User: The target is a Streptomyces TnsA-like heteromeric transposase endonuclease subunit: MDDLAVASTGFTAYSQQLDLGEQWPARWTTTWKVGRTSVVHAVRDLAEVDVSQCTPVRRFTWRTDQYHRPGLEYLVTTDRHHGFESFEEERLLLVTDFAAGLVEALSQPFRLRLRAGGRRVEHTPDYLLLTDSGPYLVDVRPADRIRSADALKFAATAEVALAAGWNYSVVTGWRRYALGTVDALSAERRDLPDVLGTQGQLIEAVAHEPMPFGDLVGQCRYPAIARAHASHLMWHRYMGVDLSGPYGDWSLVRLAERGRRWGRER

The starting binder is a nanobody, numbered sequentially along its chain: QLQLVESGGGLVQAGGSLRLSCTASGSVYAMGWFRQGPGKEREFVASIIWQVGSTYYADSVKGRFTISRDNAKNTLYLQMNSLKSEDTAVYYCAAEALFDEGEFYDHWGKGTRVTVSS

This is the structural model for those sequences.
Amino acid sequence: MDDLAVASTGFTAYSQQLDLGEQWPARWTTTWKVGRTSVVHAVRDLAEVDVSQCTPVRRFTWRTDQYHRPGLEYLVTTDRHHGFESFEEERLLLVTDFAAGLVEALSQPFRLRLRAGGRRVEHTPDYLLLTDSGPYLVDVRPADRIRSADALKFAATAEVALAAGWNYSVVTGWRRYALGTVDALSAERRDLPDVLGTQGQLIEAVAHEPMPFGDLVGQCRYPAIARAHASHLMWHRYMGVDLSGPYGDWSLVRLAERGRRWGRER
Amino acid sequence: QLQLVESGGGLVQAGGSLRLSCTASGSVYAMGWFRQGPGKEREFVASIIWQVGSTYYADSVKGRFTISRDNAKNTLYLQMNSLKSEDTAVYYCAAEALFDEGEFYDHWGKGTRVTVSS
Repeated sequence: MDDLAVASTGFTAYSQQLDLGEQWPARWTTTWKVGRTSVVHAVRDLAEVDVSQCTPVRRFTWRTDQYHRPGLEYLVTTDRHHGFESFEEERLLLVTDFAAGLVEALSQPFRLRLRAGGRRVEHTPDYLLLTDSGPYLVDVRPADRIRSADALKFAATAEVALAAGWNYSVVTGWRRYALGTVDALSAERRDLPDVLGTQGQLIEAVAHEPMPFGDLVGQCRYPAIARAHASHLMWHRYMGVDLSGPYGDWSLVRLAERGRRWGRER
Repeated sequence: QLQLVESGGGLVQAGGSLRLSCTASGSVYAMGWFRQGPGKEREFVASIIWQVGSTYYADSVKGRFTISRDNAKNTLYLQMNSLKSEDTAVYYCAAEALFDEGEFYDHWGKGTRVTVSS
């Protein structure tokens, strides 16, 4: 995730406007949806939340004063569709499905409520991602769309994450070539029947040494079929390519750690 | 559609006590008491965040009033002790719905009158 995303840090200065005094984790609340009911937890008690039982706290909405495209994105990792309300959120879901270690994704996980400077502040984060390395709370917002009121909400959300032992990011964009490569590989992320054993041939070829993508697929009897299988293997981390540069036939493809176990896992 | 019904108001002598009740017809995030005295604007008295149980009080009533709830009866209480003449007001129960997109305390009861005589 961190290798692929560009994150904002400017909101952290807004923590000075928060009342982080005595017992603040008991004063701030999160409201979760569990089936048809709603459950309120103080921030102090977030360890008690079973996120696997939670659903998004609100439905997709149309807003008359902004562009958005609500929809559903299938994630191979979870074998489910997940909601999004903007192109930026859809891109986050795609990158998240590519990233290793995703266990679960919960859209709009809770409604945060707190008071700051005598005013009510509320925020619903965009996603809570459950990963092998722990929970990851995410807001997605283009940098030019972050107002001071938004920055205050993000600062409050970061304090909640810190108190819970969670990671938090405000994603403003993607590293230059990374999204384009992930998007290109995504075409072959679903199950791909391999009646010709092409995947094993590709793994064996790159096991000897890294080689250009064009050469790798071109040495196969059916290069178009080999392209699909190579993309599938790169999506699933059996093979890898450098995400910091343009993706194409010149890109070096190398065996990844999962690929070293190819015969034992498949 | 959330409805709030207050009771418990009345006439009491200074130094005396009253307990107000408010029953809610549905689920709430928070409930509280507000009051409006003769010729005055409505003011906050006390509130509770329903599921968490955290309480908040206006300075003018801290130490004298106690807010509480009974989950089984879906009922809010305000125990008012050491009453003063300046506590004379119509007391309103107010609530914030749990998930409805609404304003701060957007549901109100009709009020119950409390008169403190000297």

Reply: All structures and binding effects here are computed rather than measured, and may be mistaken.

User: What's the binding outcome of L98->D/F99->T? Binder L98 rests on target T31 and S38, with a backbone hydrogen bond to R113. Binder F99 touches target T31, W32, S38 and V57.

Reply: A large predicted reduction, so the start remains the running best. The mutant has no reliable pose. Burying a charge where leucine sat may be costly, but the mutations aren't separated here.

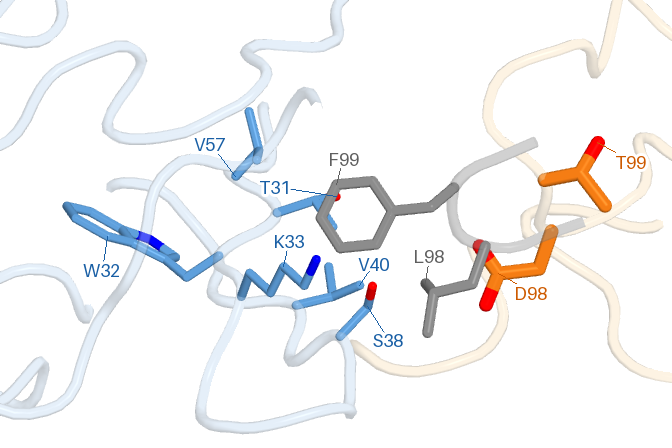
L98->D/F99->T near target T31, W32, S38 and V57, with old side chains gray, new ones orange and target residues blue. In every panel, a dashed line is a polar contact in that particular model; a bond that most other predictions lack is treated as absent in the text.

User: Does I49->F/F104->L weaken or strengthen binding? Binder I49 grazes target T29, and binder F104 lies against target R120.

Reply: It is predicted to weaken it greatly, leaving the new contacts uncertain. A ring may crowd position 49, or leucine may fit the arginine less well than a flat aromatic face.

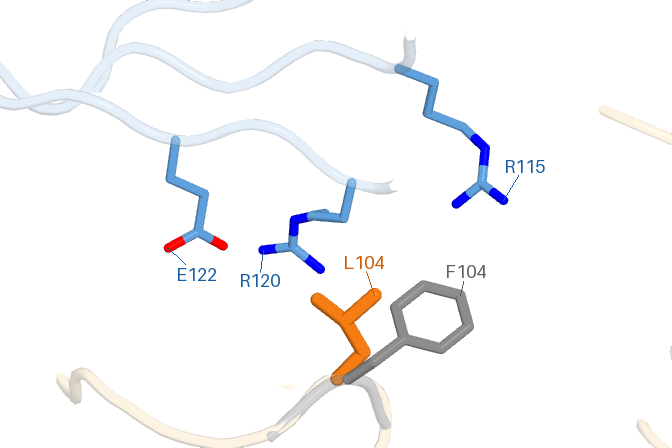
F104->L laid onto the earlier pose, beside target R115, R120 and E122.

User: Predict the direction in which L98->G shifts affinity. It removes the side chain lying on target T31 and S38.

Reply: Downward; predicted affinity drops sharply, and no dependable pose emerges. Glycine probably both sacrifices packing and loosens the binder's loop.

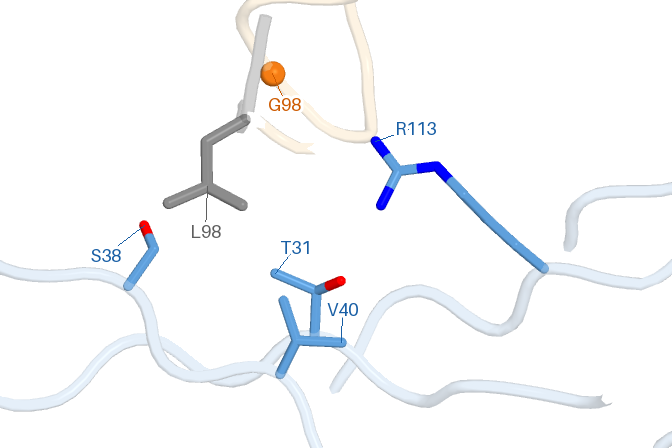
L98->G laid onto the earlier pose, beside target T31, S38, V40 and R113.

User: Does the Q51->F/Y56->E mutant enhance binding? Binder Q51 hydrogen-bonds to the backbone of target S38 and V40 and touches V39 and V40. Binder Y56 only brushes target R27.

Reply: No, modelled binding falls steeply, and the binder's placement is unclear. Phenylalanine cannot reproduce glutamine's hydrogen bonds to the target strand, a plausible cause, though Y56->E may contribute.

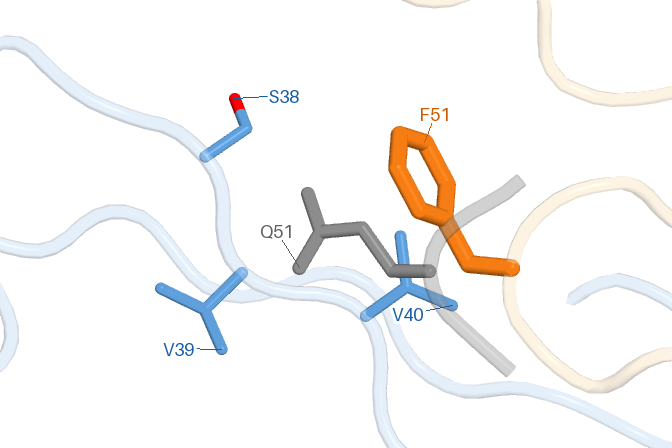
Q51->F beside target S38, V39 and V40.

User: Does Y29->H/I49->L compromise binding relative to the running best? Binder Y29 hydrogen-bonds to target T29 and leans on V40 and R113, while binder I49 just reaches target T29.

Reply: Yes, severely in the prediction, with no trustworthy pose. The shorter histidine may fail to span tyrosine's contacts, although leucine's different branching could also matter.

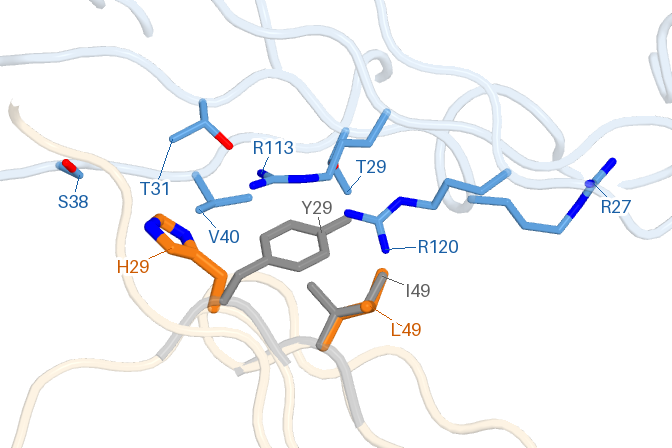
Y29->H/I49->L laid onto the earlier pose, near target T29, V40 and R113.

User: How is the thermodynamic favourability of binding affected by E96->R/L98->D? Binder E96 forms salt bridges with target R113 and R120, near the like-charged E122. Binder L98 contacts target T31, S38 and R113.

Reply: It is computed to go far down, and the new contacts can't be read reliably. Arginine would face positive charges that glutamate complemented, but L98->D also appeared in an earlier poor mutant and may share the blame.

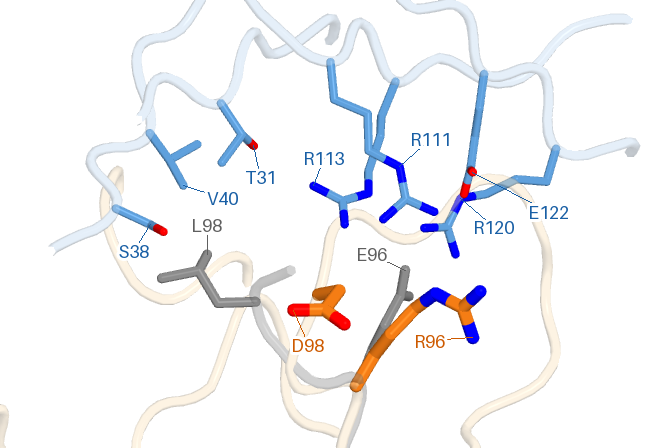
E96->R/L98->D laid onto the earlier pose, near target T31, S38, R113 and R120.

User: What's the binding outcome of Y29->D/S54->F? Binder Y29 sits among target T29, V40 and R113, and binder S54 skims target A26.

Reply: A large predicted reduction, without a settled pose. Aspartate lacks tyrosine's reach and broad packing surface, which may explain it, but neither mutation is isolated.

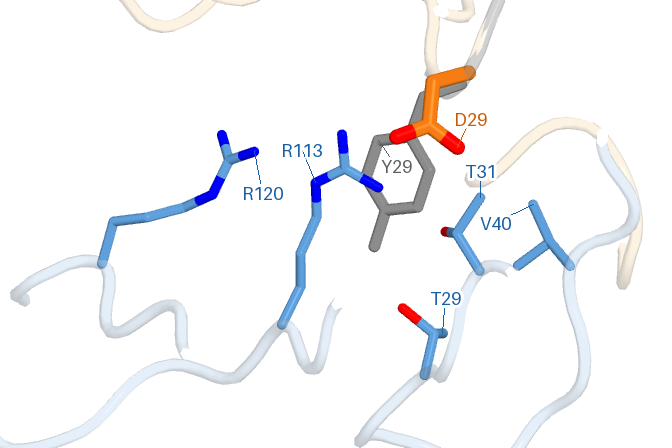
Y29->D laid onto the earlier pose, near target T29, V40 and R113.

User: Does L98->V, at the contact with target T31 and S38, weaken or strengthen binding?

Reply: It weakens predicted binding, though less than glycine does, so the start is still the running best. The pose is uncertain. Valine stays hydrophobic but is shorter and branches nearer the backbone, suggesting that leucine's shape matters too.

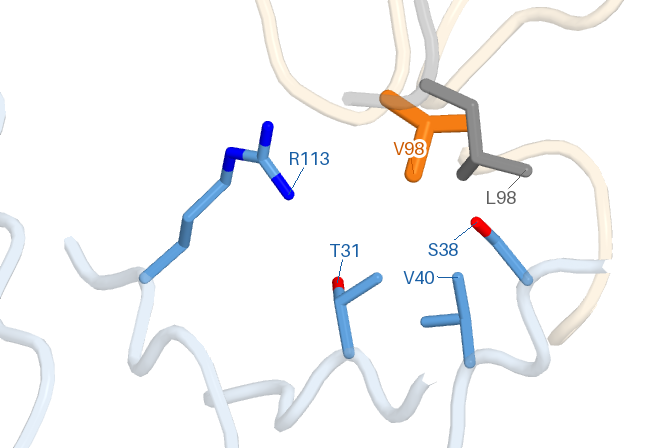
L98->V beside target T31, S38, V40 and R113.

User: Predict the direction in which S54->Y shifts affinity. The binder's serine makes only glancing contact with target A26.

Reply: Upward; predicted affinity rises greatly, and this mutant becomes the running best. Binder Y54 lies against A26 and R27 on a target helix, probably covering surface that serine cannot reach. Elsewhere, binder V52 gains contact with target A42, and binder F104 with target R119. Binder E96 loses its salt bridge to target R113 but also its closeness to E122, so the benefit may extend beyond the ring.

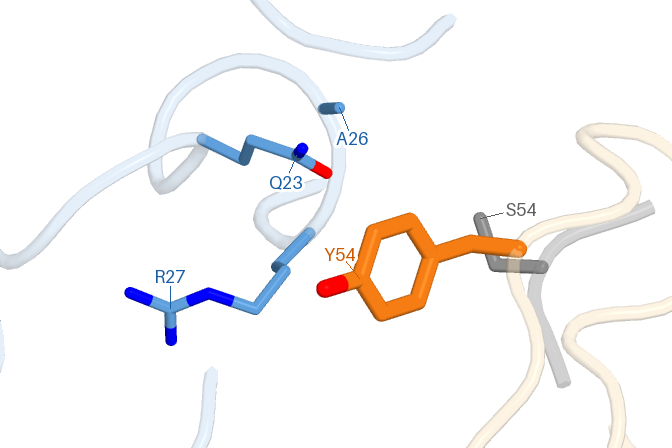
S54->Y beside target Q23, A26 and R27.

User: Does adding F99->D enhance binding? In the running best, binder F99 rests against target S38.

Reply: Yes, it enhances predicted binding and is carried forward with Y54. Binder D99 hydrogen-bonds to target S38. A carboxylate may suit that hydroxyl, and this arginine-rich surface, better than a lightly packed ring does.

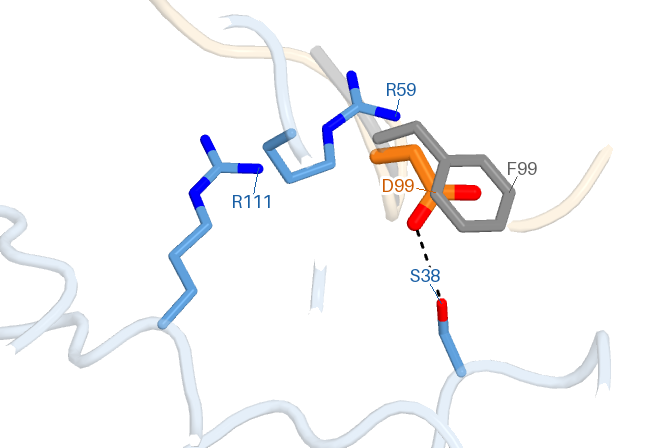
F99->D near target S38, R59 and R111.

User: Does D100->L compromise binding relative to the running best? Binder D100 makes a backbone hydrogen bond to target R111.

Reply: No, predicted binding roughly matches it, and D100 stays. The leucine meets target T31, K33 and V57, while target R111 gains a salt bridge from binder E96 and a backbone hydrogen bond from binder G102. However, binder Q51 and L98 lose their hydrogen bonds to target S38 and R113 respectively, and binder V52 leaves target V40. The gains and losses seem to cancel.

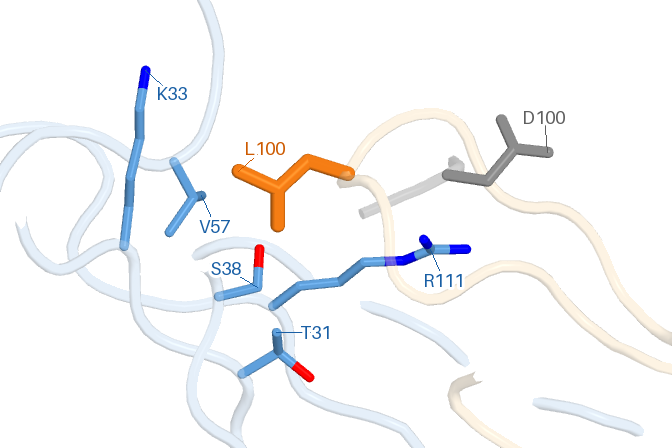
D100->L with the old binder laid onto the new pose, near target T31, K33, V57 and R111.

User: How does L98->H/D99->S affect the favourability of binding? Binder L98 touches target S38 and bonds through its backbone to R113. Binder D99 hydrogen-bonds to target S38.

Reply: It goes far down in the prediction. Binder H98 keeps leucine's contacts and adds a backbone hydrogen bond to target R111. Binder S99 loses the bond to target S38 and only grazes R111, and binder F104 parts from target R119. Losing the negative charge or making position 98 more polar could hurt, though the contacts hardly explain so large a drop.

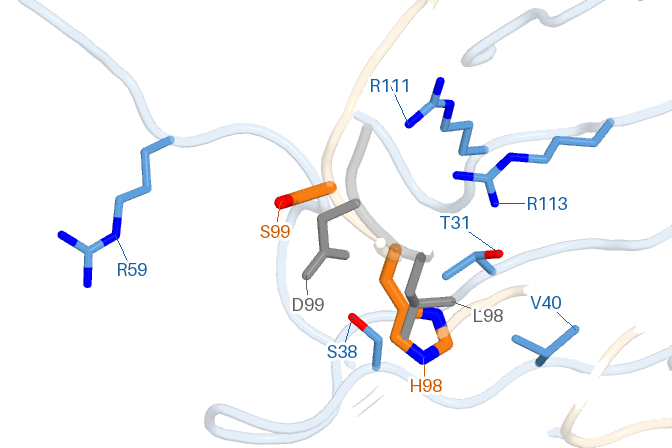
L98->H/D99->S near target S38, R111 and R113.

User: What's the binding outcome of G102->S? The backbone of binder G102 hydrogen-bonds to target R120.

Reply: No meaningful predicted shift, so glycine stays. Serine gives up that bond and merely brushes target E122, while binder F104 loses touch with target R119. Those contacts apparently contribute little.

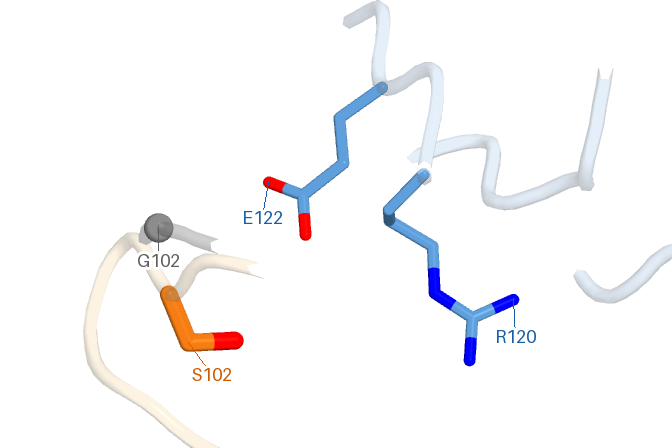
G102->S beside target R120 and E122.

User: Does D100->S/F104->E weaken or strengthen binding? Binder D100 bonds through its backbone to target R111, and binder F104 lies against target R115, R119 and R120.

Reply: It strengthens predicted binding, giving a new running best. Binder S100 keeps the backbone bond. Binder E104 forms salt bridges with target R115 and R120 while still resting on R120. Charge pairing is a plausible reason, though the serine may contribute as well.

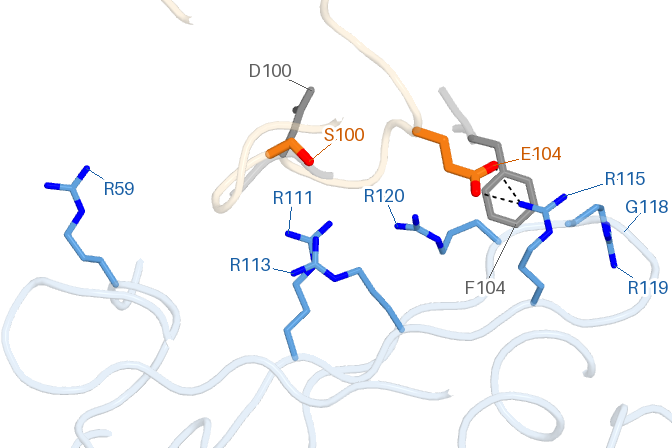
D100->S/F104->E near target R111, R115, R119 and R120.

User: Which design is best overall?

Reply: The one carrying S54->Y/F99->D/D100->S/F104->E, which has a confidently modelled interface and is predicted to bind far better than the start: QLQLVESGGGLVQAGGSLRLSCTASGSVYAMGWFRQGPGKEREFVASIIWQVGYTYYADSVKGRFTISRDNAKNTLYLQMNSLKSEDTAVYYCAAEALDSEGEEYDHWGKGTRVTVSS

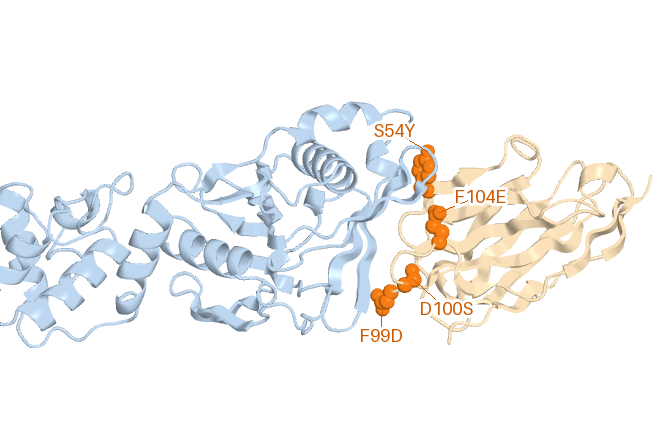
The whole final complex, with the target pale blue, the binder pale orange and side chains that differ from the start as orange spheres.

User: What does this target want from a binder?

Reply: Along the target strands bearing T29, S38 and V40, the predictions favour close packing combined with hydrogen bonds. Binder position 98 prefers leucine to glycine or valine. Binder Y29 supplies a ring and a hydroxyl, and Q51 an amide for the target backbone, with binder I49 and V52 packing alongside. The case for Y29, I49 and Q51 rests on contacts and paired mutations, and that for V52 on contacts alone.

The clearest predicted gain is tyrosine at binder position 54, against target A26 and R27. With it present, aspartate is favoured at position 99, beside target S38. Target R113, R115 and R120 appear to suit glutamates at binder positions 96 and 104, while positions 100 and 102 tolerate some change.

The predictions argue against shrinking binder L98 and, less directly, against making it polar, replacing Y29 or Q51, or putting a positive charge at position 96. Extra hydrophobic contact brings no expected gain where it displaces existing hydrogen bonds.